A review of minibinder variants against heat shock protein HspQ

Target, HspQ: MVSTMKTAKFAIGQVVRHRLFPFRGIIFDVDPQFANTDEWYEAIPADVRPRKDQPFYHLLAENAETEYIAYVSEQNLLEDQSGEPVRHPQIKEMFDKKPDGRYAPKRQSRH

Starting binder: EQEREEREFIRFAREFARSLIRTLRRLFGDEDFRVWMRIVFRIEDGKRRIYALIAVRRPGEFPILFIFYPANSVRRRR

Structure prediction before any mutation:
């Protein structure tokens, strides 16, 4: 049976790092395929335009200098097994840190 | 305050793009890398939000896209 389920390789709360560039982050949302606007996608020149049909991840991200939110395709991510905490101002609002280095999403029932 | 924060974010995005090029050169040498960047604004929930789109490609490889937002941007996660 061919599965129509695009199995995401990584899960919410998992810490990932970029395969080439020195940044890492905590996944806080997953899109099964590129889900930003067609307007933005079409603005990217064709010769540097990514494929839409892969999972994309929303990261609470950091590098050596600062913190930001990043949207990155699955093909560019690896599991981060360092065990080091991620430093991002939004983490406390969204997650509890677990002993195994993962982050558990907080309940979102308030407000 | 918002204008100051946006200028700082644009500065970050430009520096990030330059660091991507330096990283690629360090890892792979003097290839003809393609780098593209655009700053985009949207009105969301009555508030103006800023985003940086950065795309990078090595010759013969699939492109890498980054979309960045300031760390204090609020997105619903459900």
């Amino acid at each position: 049976m061919v599965s129509t389920m695009k199995t995401a390789k990584f899960a919410i709360g998992q810490v990932v790092r970029h395969r080439l560039f020195p940044f890492r982050g905590i996944i806080f949302d997953v899109d099964p395929q590129f889900a930003n606007t067609d307007e933005w996608y079409e603005a990217i020149p064709a010769d540097v335009r990514p494929r839409k049909d892969q999972p994309f991840y929303h990261l609470l991200a950091e590098n050596a200098e600062t913190e930001y939110i990043a949207y990155v395709s699955e093909q560019n991510l690896l599991e981060d097994q360092s065990g080091e905490p991620v430093r991002h101002p939004q983490i406390k609002e969204m997650f509890d840190k677990k002993p195994d280095g993962r982050y558990a999403p907080k309940r979102q029932s308030r407000h | 305050e918002q204008e100051r924060e946006e200028r700082e974010f644009i500065r970050f995005a430009r520096e990030f793009a330059r660091s991507l090029i330096r990283t690629l050169r360090r890892l792979f040498g003097d290839e003809d890398f393609r780098v593209w960047m655009r700053i985009v604004f949207r009105i969301e929930d009555g508030k103006r939000r800023i985003y940086a789109l950065i795309a990078v490609r090595r010759p013969g490889e699939f492109p890498i896209l980054f979309i960045f937002y300031p760390a204090n941007s609020v997105r619903r996660r459900r």

All structures here are computed, and every verdict on binding is a prediction from scoring a modelled interface, not a measurement.

Step 1. R38K/R42P/L65Y altered the binder's first and third strands, where R38 had grazed target A43, R42 had rested on W40, and L65 had nestled against F34, I44 and P50. The modelled interface deteriorated sharply, and the starting design remained the parent. No reliable pose emerged. Proline may have disrupted the strand, or tyrosine overfilled the leucine's site, but the effects could not be separated.

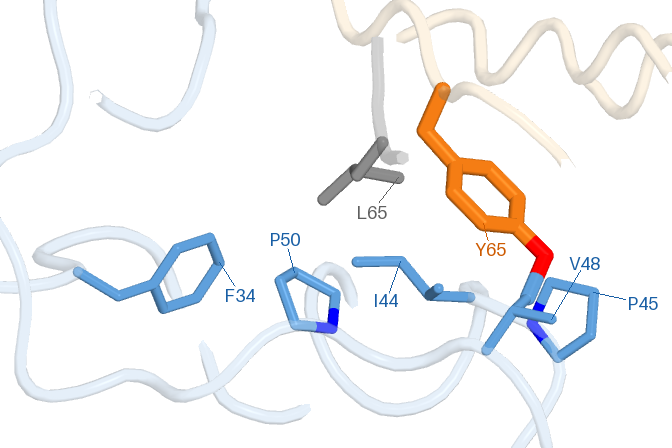
L65Y beside target F34, I44 and P50, with the old side chain gray, the new one orange and target residues blue. These views use one predicted model apiece and draw its polar contacts as dashes; a bond that most other predictions lack is treated as absent in the text.

Step 2. F16I replaced a ring on the binder's helix that had touched target F23. Predicted binding was reduced, and the variant was set aside. It could not be placed with confidence; the shorter, branched isoleucine plausibly failed to reach the target's aromatic surface.

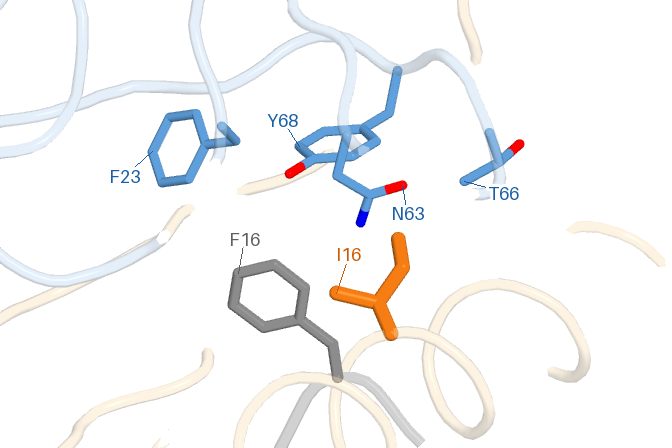
F16I with target F23, T66 and Y68.

Step 3. In Y51M/L53V/P70W, two second-strand residues that had lain against target W40 changed along with a loop proline that had brushed I69. This variant was far inferior by the score and was dropped. Its pose was uncertain, so thinner packing around W40 and a distorted loop were only possible explanations.

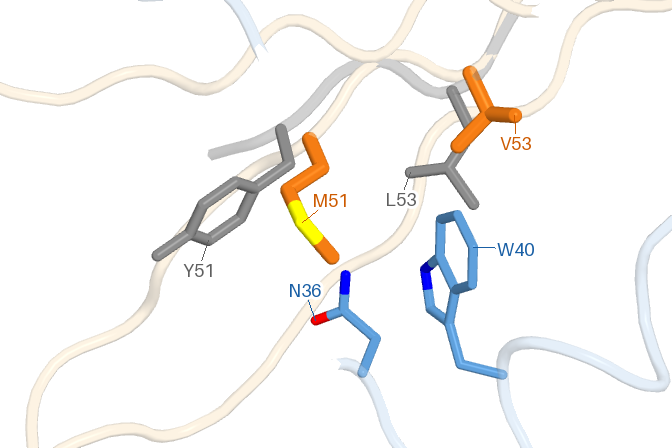
Y51M/L53V near target N36 and W40.

Step 4. L24K/F28L/R34Q involved the helix and first strand. Binder L24 and F28 had touched target F21 and L20 respectively, while R34 had contacted V48 and formed a salt bridge with D47. The set was predicted to destabilize the complex greatly and was not kept. No dependable pose was found. A charge in a hydrophobic patch and the loss of an ion pair could each have been costly.

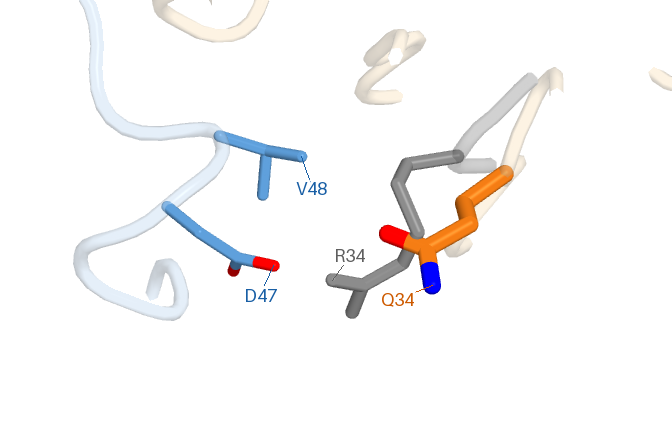
R34Q, overlaid on the parent's pose, with target D47 and V48.

Step 5. A55H/P63K/F68Y changed second-strand A55, which had touched target V48; loop residue P63, next to V48 and R49; and third-strand F68, against target Y68 and A70. Predicted binding was much reduced, so the parent stayed. Without a trustworthy pose, no single cause stood out, though all three replacements put polar groups at packing positions.

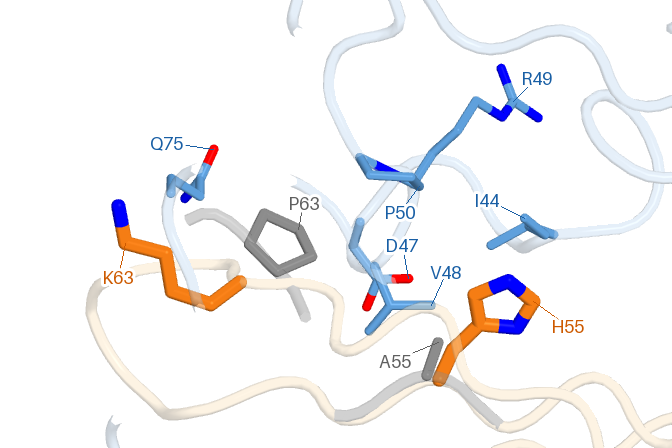
A55H/P63K, overlaid on the parent's pose, near target V48, R49 and P50.

Step 6. I67F enlarged a third-strand residue that had sat among target F34, N36, W40 and Y71 and shared a backbone hydrogen bond with Y71. By the score it was far inferior, and it was discarded. The binder's placement became uncertain, perhaps because the ring was too bulky to let the strands pair.

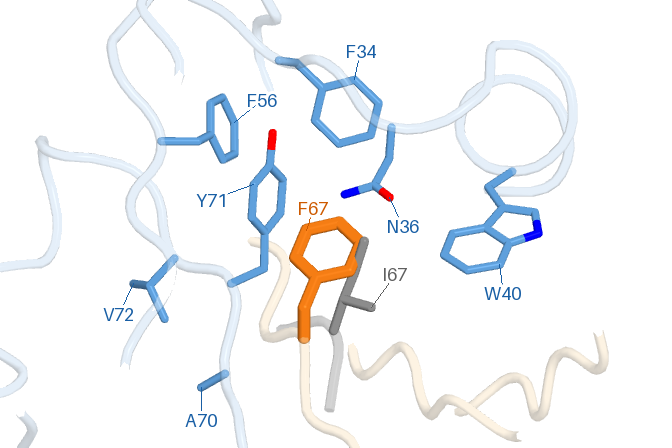
I67F among target F34, N36, W40 and Y71.

Step 7. R57K/L65Q/I67A changed the same isoleucine, together with L65, which had contacted target F34, I44 and P50, and second-strand R57, which had hydrogen-bonded to the backbone of D47. The modelled interface deteriorated severely, and none was retained. No convincing pose remained. Removing hydrophobic surface from the third strand was a likely cause, although R57K could have contributed.

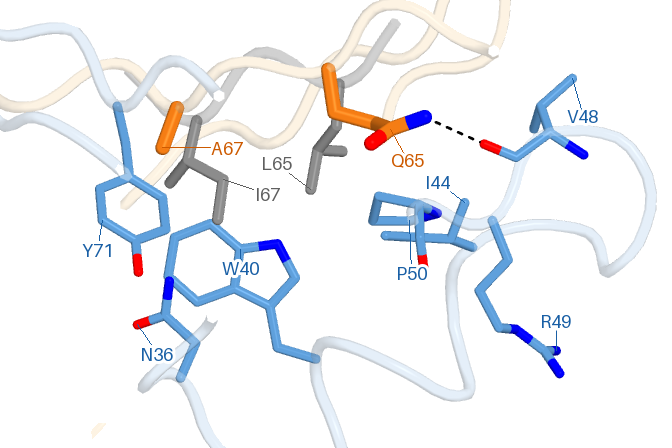
L65Q/I67A with target W40, I44, P50 and Y71.

Step 8. Y69A trimmed a third-strand residue that had met target I69 through both packing and a backbone hydrogen bond. Predicted binding was improved, and this variant became the parent. A69 kept the hydrogen bond, binder V74 gained contacts with target I69 and M94, and binder R34 added packing against D47. Removing the ring may have let the binder's tail settle onto the target.

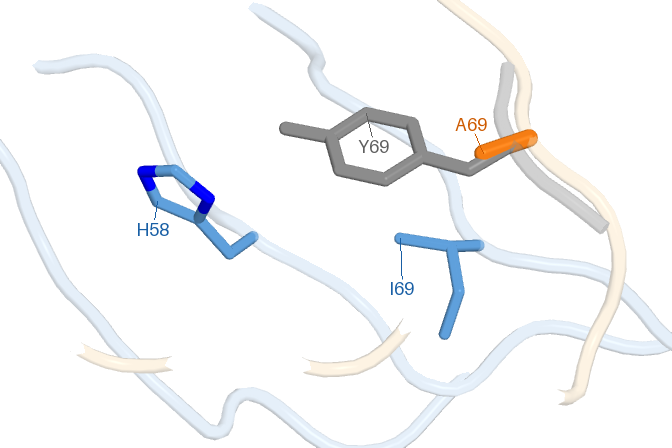
Y69A beside target H58 and I69.

Step 9. F62E put an acid in a binder loop, where phenylalanine had only skimmed target Q75 in the parent. The modelled interface improved, and the replacement was carried forward with Y69A. E62 formed a salt bridge with target R51 and lay against Q75, while binder V74 lost a contact with target F28. This polar site probably suited a complementary charge better than a little-used ring.

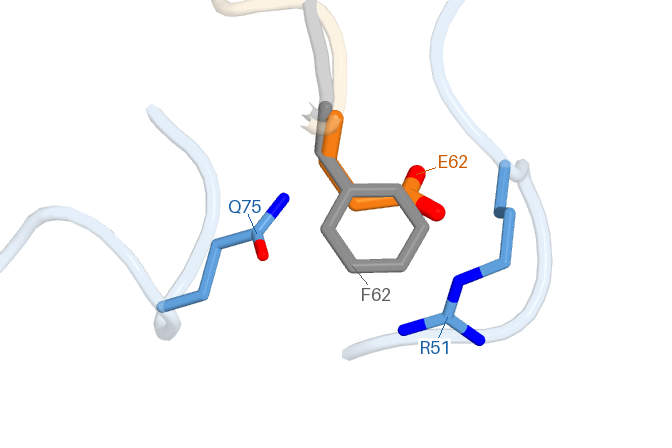
F62E with target R51 and Q75.

Step 10. R42A shortened a first-strand side chain that had leaned on target T37 and W40. Predicted binding was essentially unchanged, and the parent was kept. Alanine made only marginal contact with W40, suggesting that the arginine's packing had added little overall.

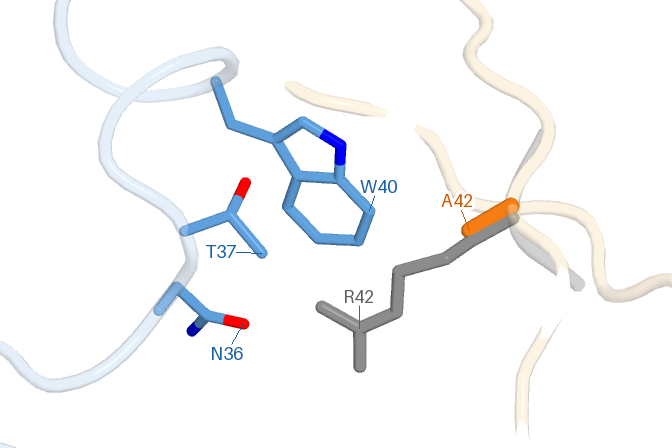
R42A near target N36, T37 and W40.

Step 11. L20I/A71R/N72D changed helix residue L20, which had touched target F21, and two loop residues: A71, against E67 and P89, and N72, just reaching Q90. The variant was about level by the score and was not adopted. I20 and R71 preserved those contacts, and R71 added a salt bridge with E67. Binder P63 and F66 also gained contacts, but I64 lost target N76, I67 lost F34, and binder R58 approached the like charge of target R19. Gains and losses may have cancelled.

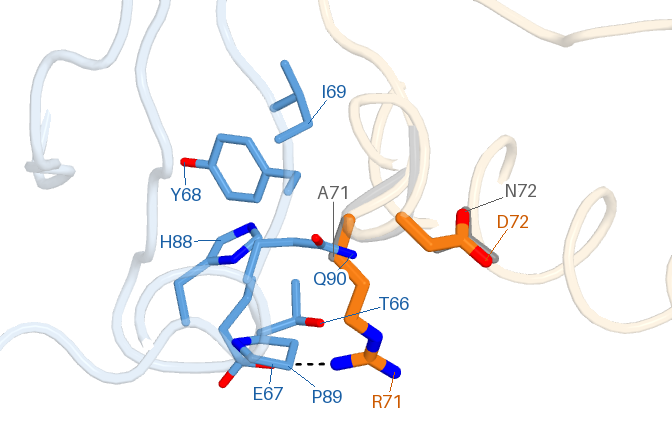
A71R/N72D beside target E67, P89 and Q90.

Step 12. L20I/Y51F/A71R repeated the replacements facing target F21, E67 and P89, and removed the hydroxyl from binder Y51, a neighbor of W40. The modelled interface held about steady, leaving the parent in place. F51 still met W40, R71 again paired with E67, and binder R42 traded packing on T37 for a hydrogen bond to N36. The hydroxyl seemed dispensable, and the salt bridge again brought no evident net benefit.

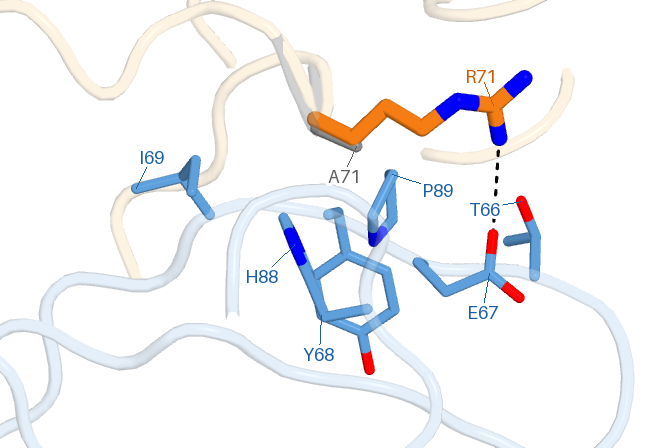
A71R with target E67, H88 and P89.

Step 13. F66I replaced a third-strand ring that had contacted target H18, F21 and F23. There was no appreciable change by the score, and the parent stood. I66 gave up H18 but held F21 and F23, so an aliphatic side chain appeared sufficient there.

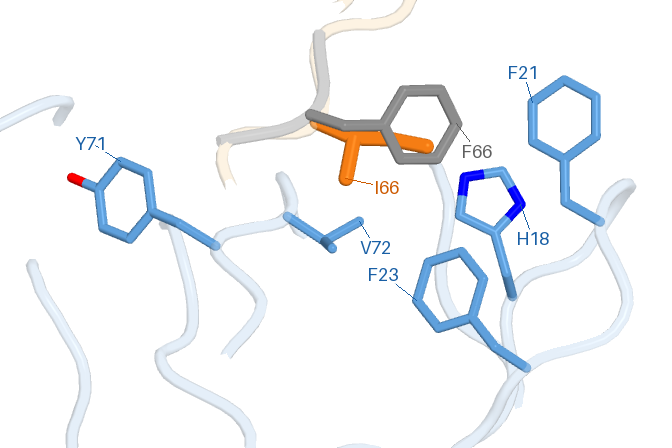
F66I among target H18, F21 and F23.

Step 14. I64A cut back the start of the third strand, where isoleucine had rested against target N76. It was predicted to destabilize the complex and was rejected. A64 only brushed S73, Q75 and N76, and binder I67 lost target F34. New contacts from binder P63 to Q75 and F66 to V72 apparently did not repay the missing packing.

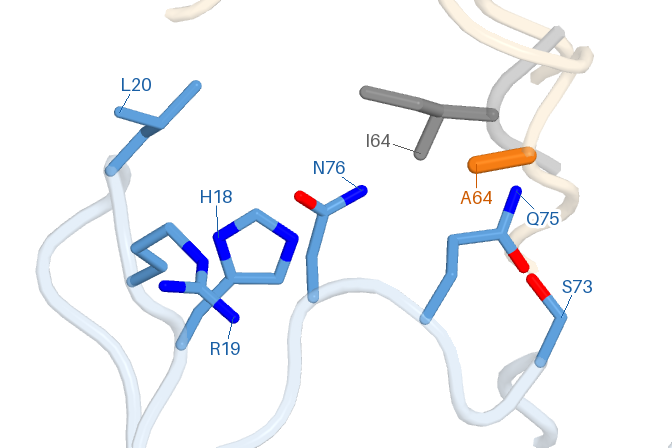
I64A near target S73, Q75 and N76.

Step 15. A55I added bulk on the second strand, where alanine had touched target V48. The result was inferior by the score, so alanine stayed. I55 reached both I44 and V48, and other contacts appeared, including a salt bridge from binder R42 to D38. However, binder W36 lost target A43, R42 lost T37 and Y51 lost W40. The larger side chain may have wedged the sheet away from the target's helix.

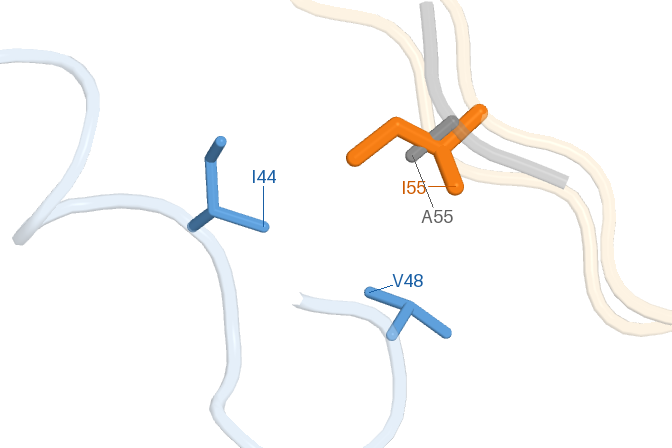
A55I beside target I44 and V48.

Step 16. L20I/F66I/F68I placed isoleucines on the helix and third strand. L20 had touched target F21; F66 had met H18, F21 and F23; and F68 had lain on Y68 and A70. Together they were predicted to stabilize the complex, and all were kept. Of those contacts only H18 was lost. Binder F16 gained target Y68, L65 regained F34 and R42 hydrogen-bonded to N36, while I67 lost N36 and A71 lost E67. Smaller, strand-favoring side chains may have allowed a closer fit. F68I was the only untried replacement, but it was never isolated, so the credit belonged to the combination.

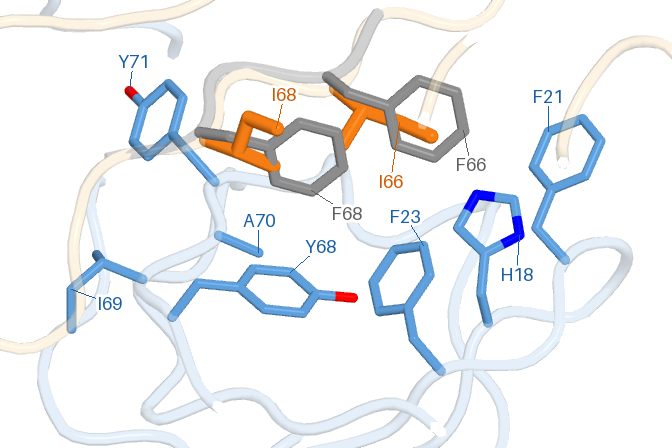
F66I/F68I with target F21, F23, Y68 and A70.

The best design overall was that of step 16, which carried L20I/F62E/F66I/F68I/Y69A. It was far superior to the start by the score, and its interface was modelled with confidence.

Final binder: EQEREEREFIRFAREFARSIIRTLRRLFGDEDFRVWMRIVFRIEDGKRRIYALIAVRRPGEEPILIIIAPANSVRRRR

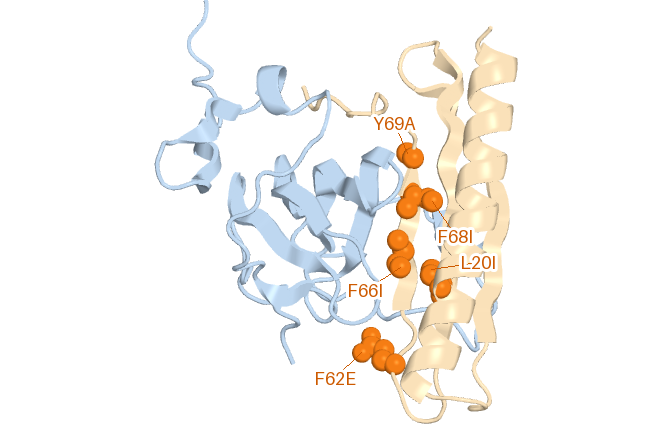
The whole final complex, with the target pale blue, the binder pale orange and side chains that differ from the start as orange spheres.

The predictions favored a binder strand paired through the backbone of positions 67 and 69 with target Y71 and I69. Its side chains were best as medium-sized aliphatics from 64 to 68, followed by alanine at 69. Alongside it, binder F16, I20 and L24 offered hydrophobic cover to target F21 and F23, while Y51 and L53 met W40 and a small residue at 55 fitted against V48. An acid at 62 was favored opposite target R51. Binder R34 remained paired with D47, though its contribution was never tested alone, and arginine at 42 or 71 seemed optional.

Single replacements argued against a ring at 67, added bulk at 55, truncation at 64 and isoleucine at 16. Polar side chains at packing positions 24, 63 and 65, and proline in the first strand, were also suspect, but only on the evidence of combined replacements.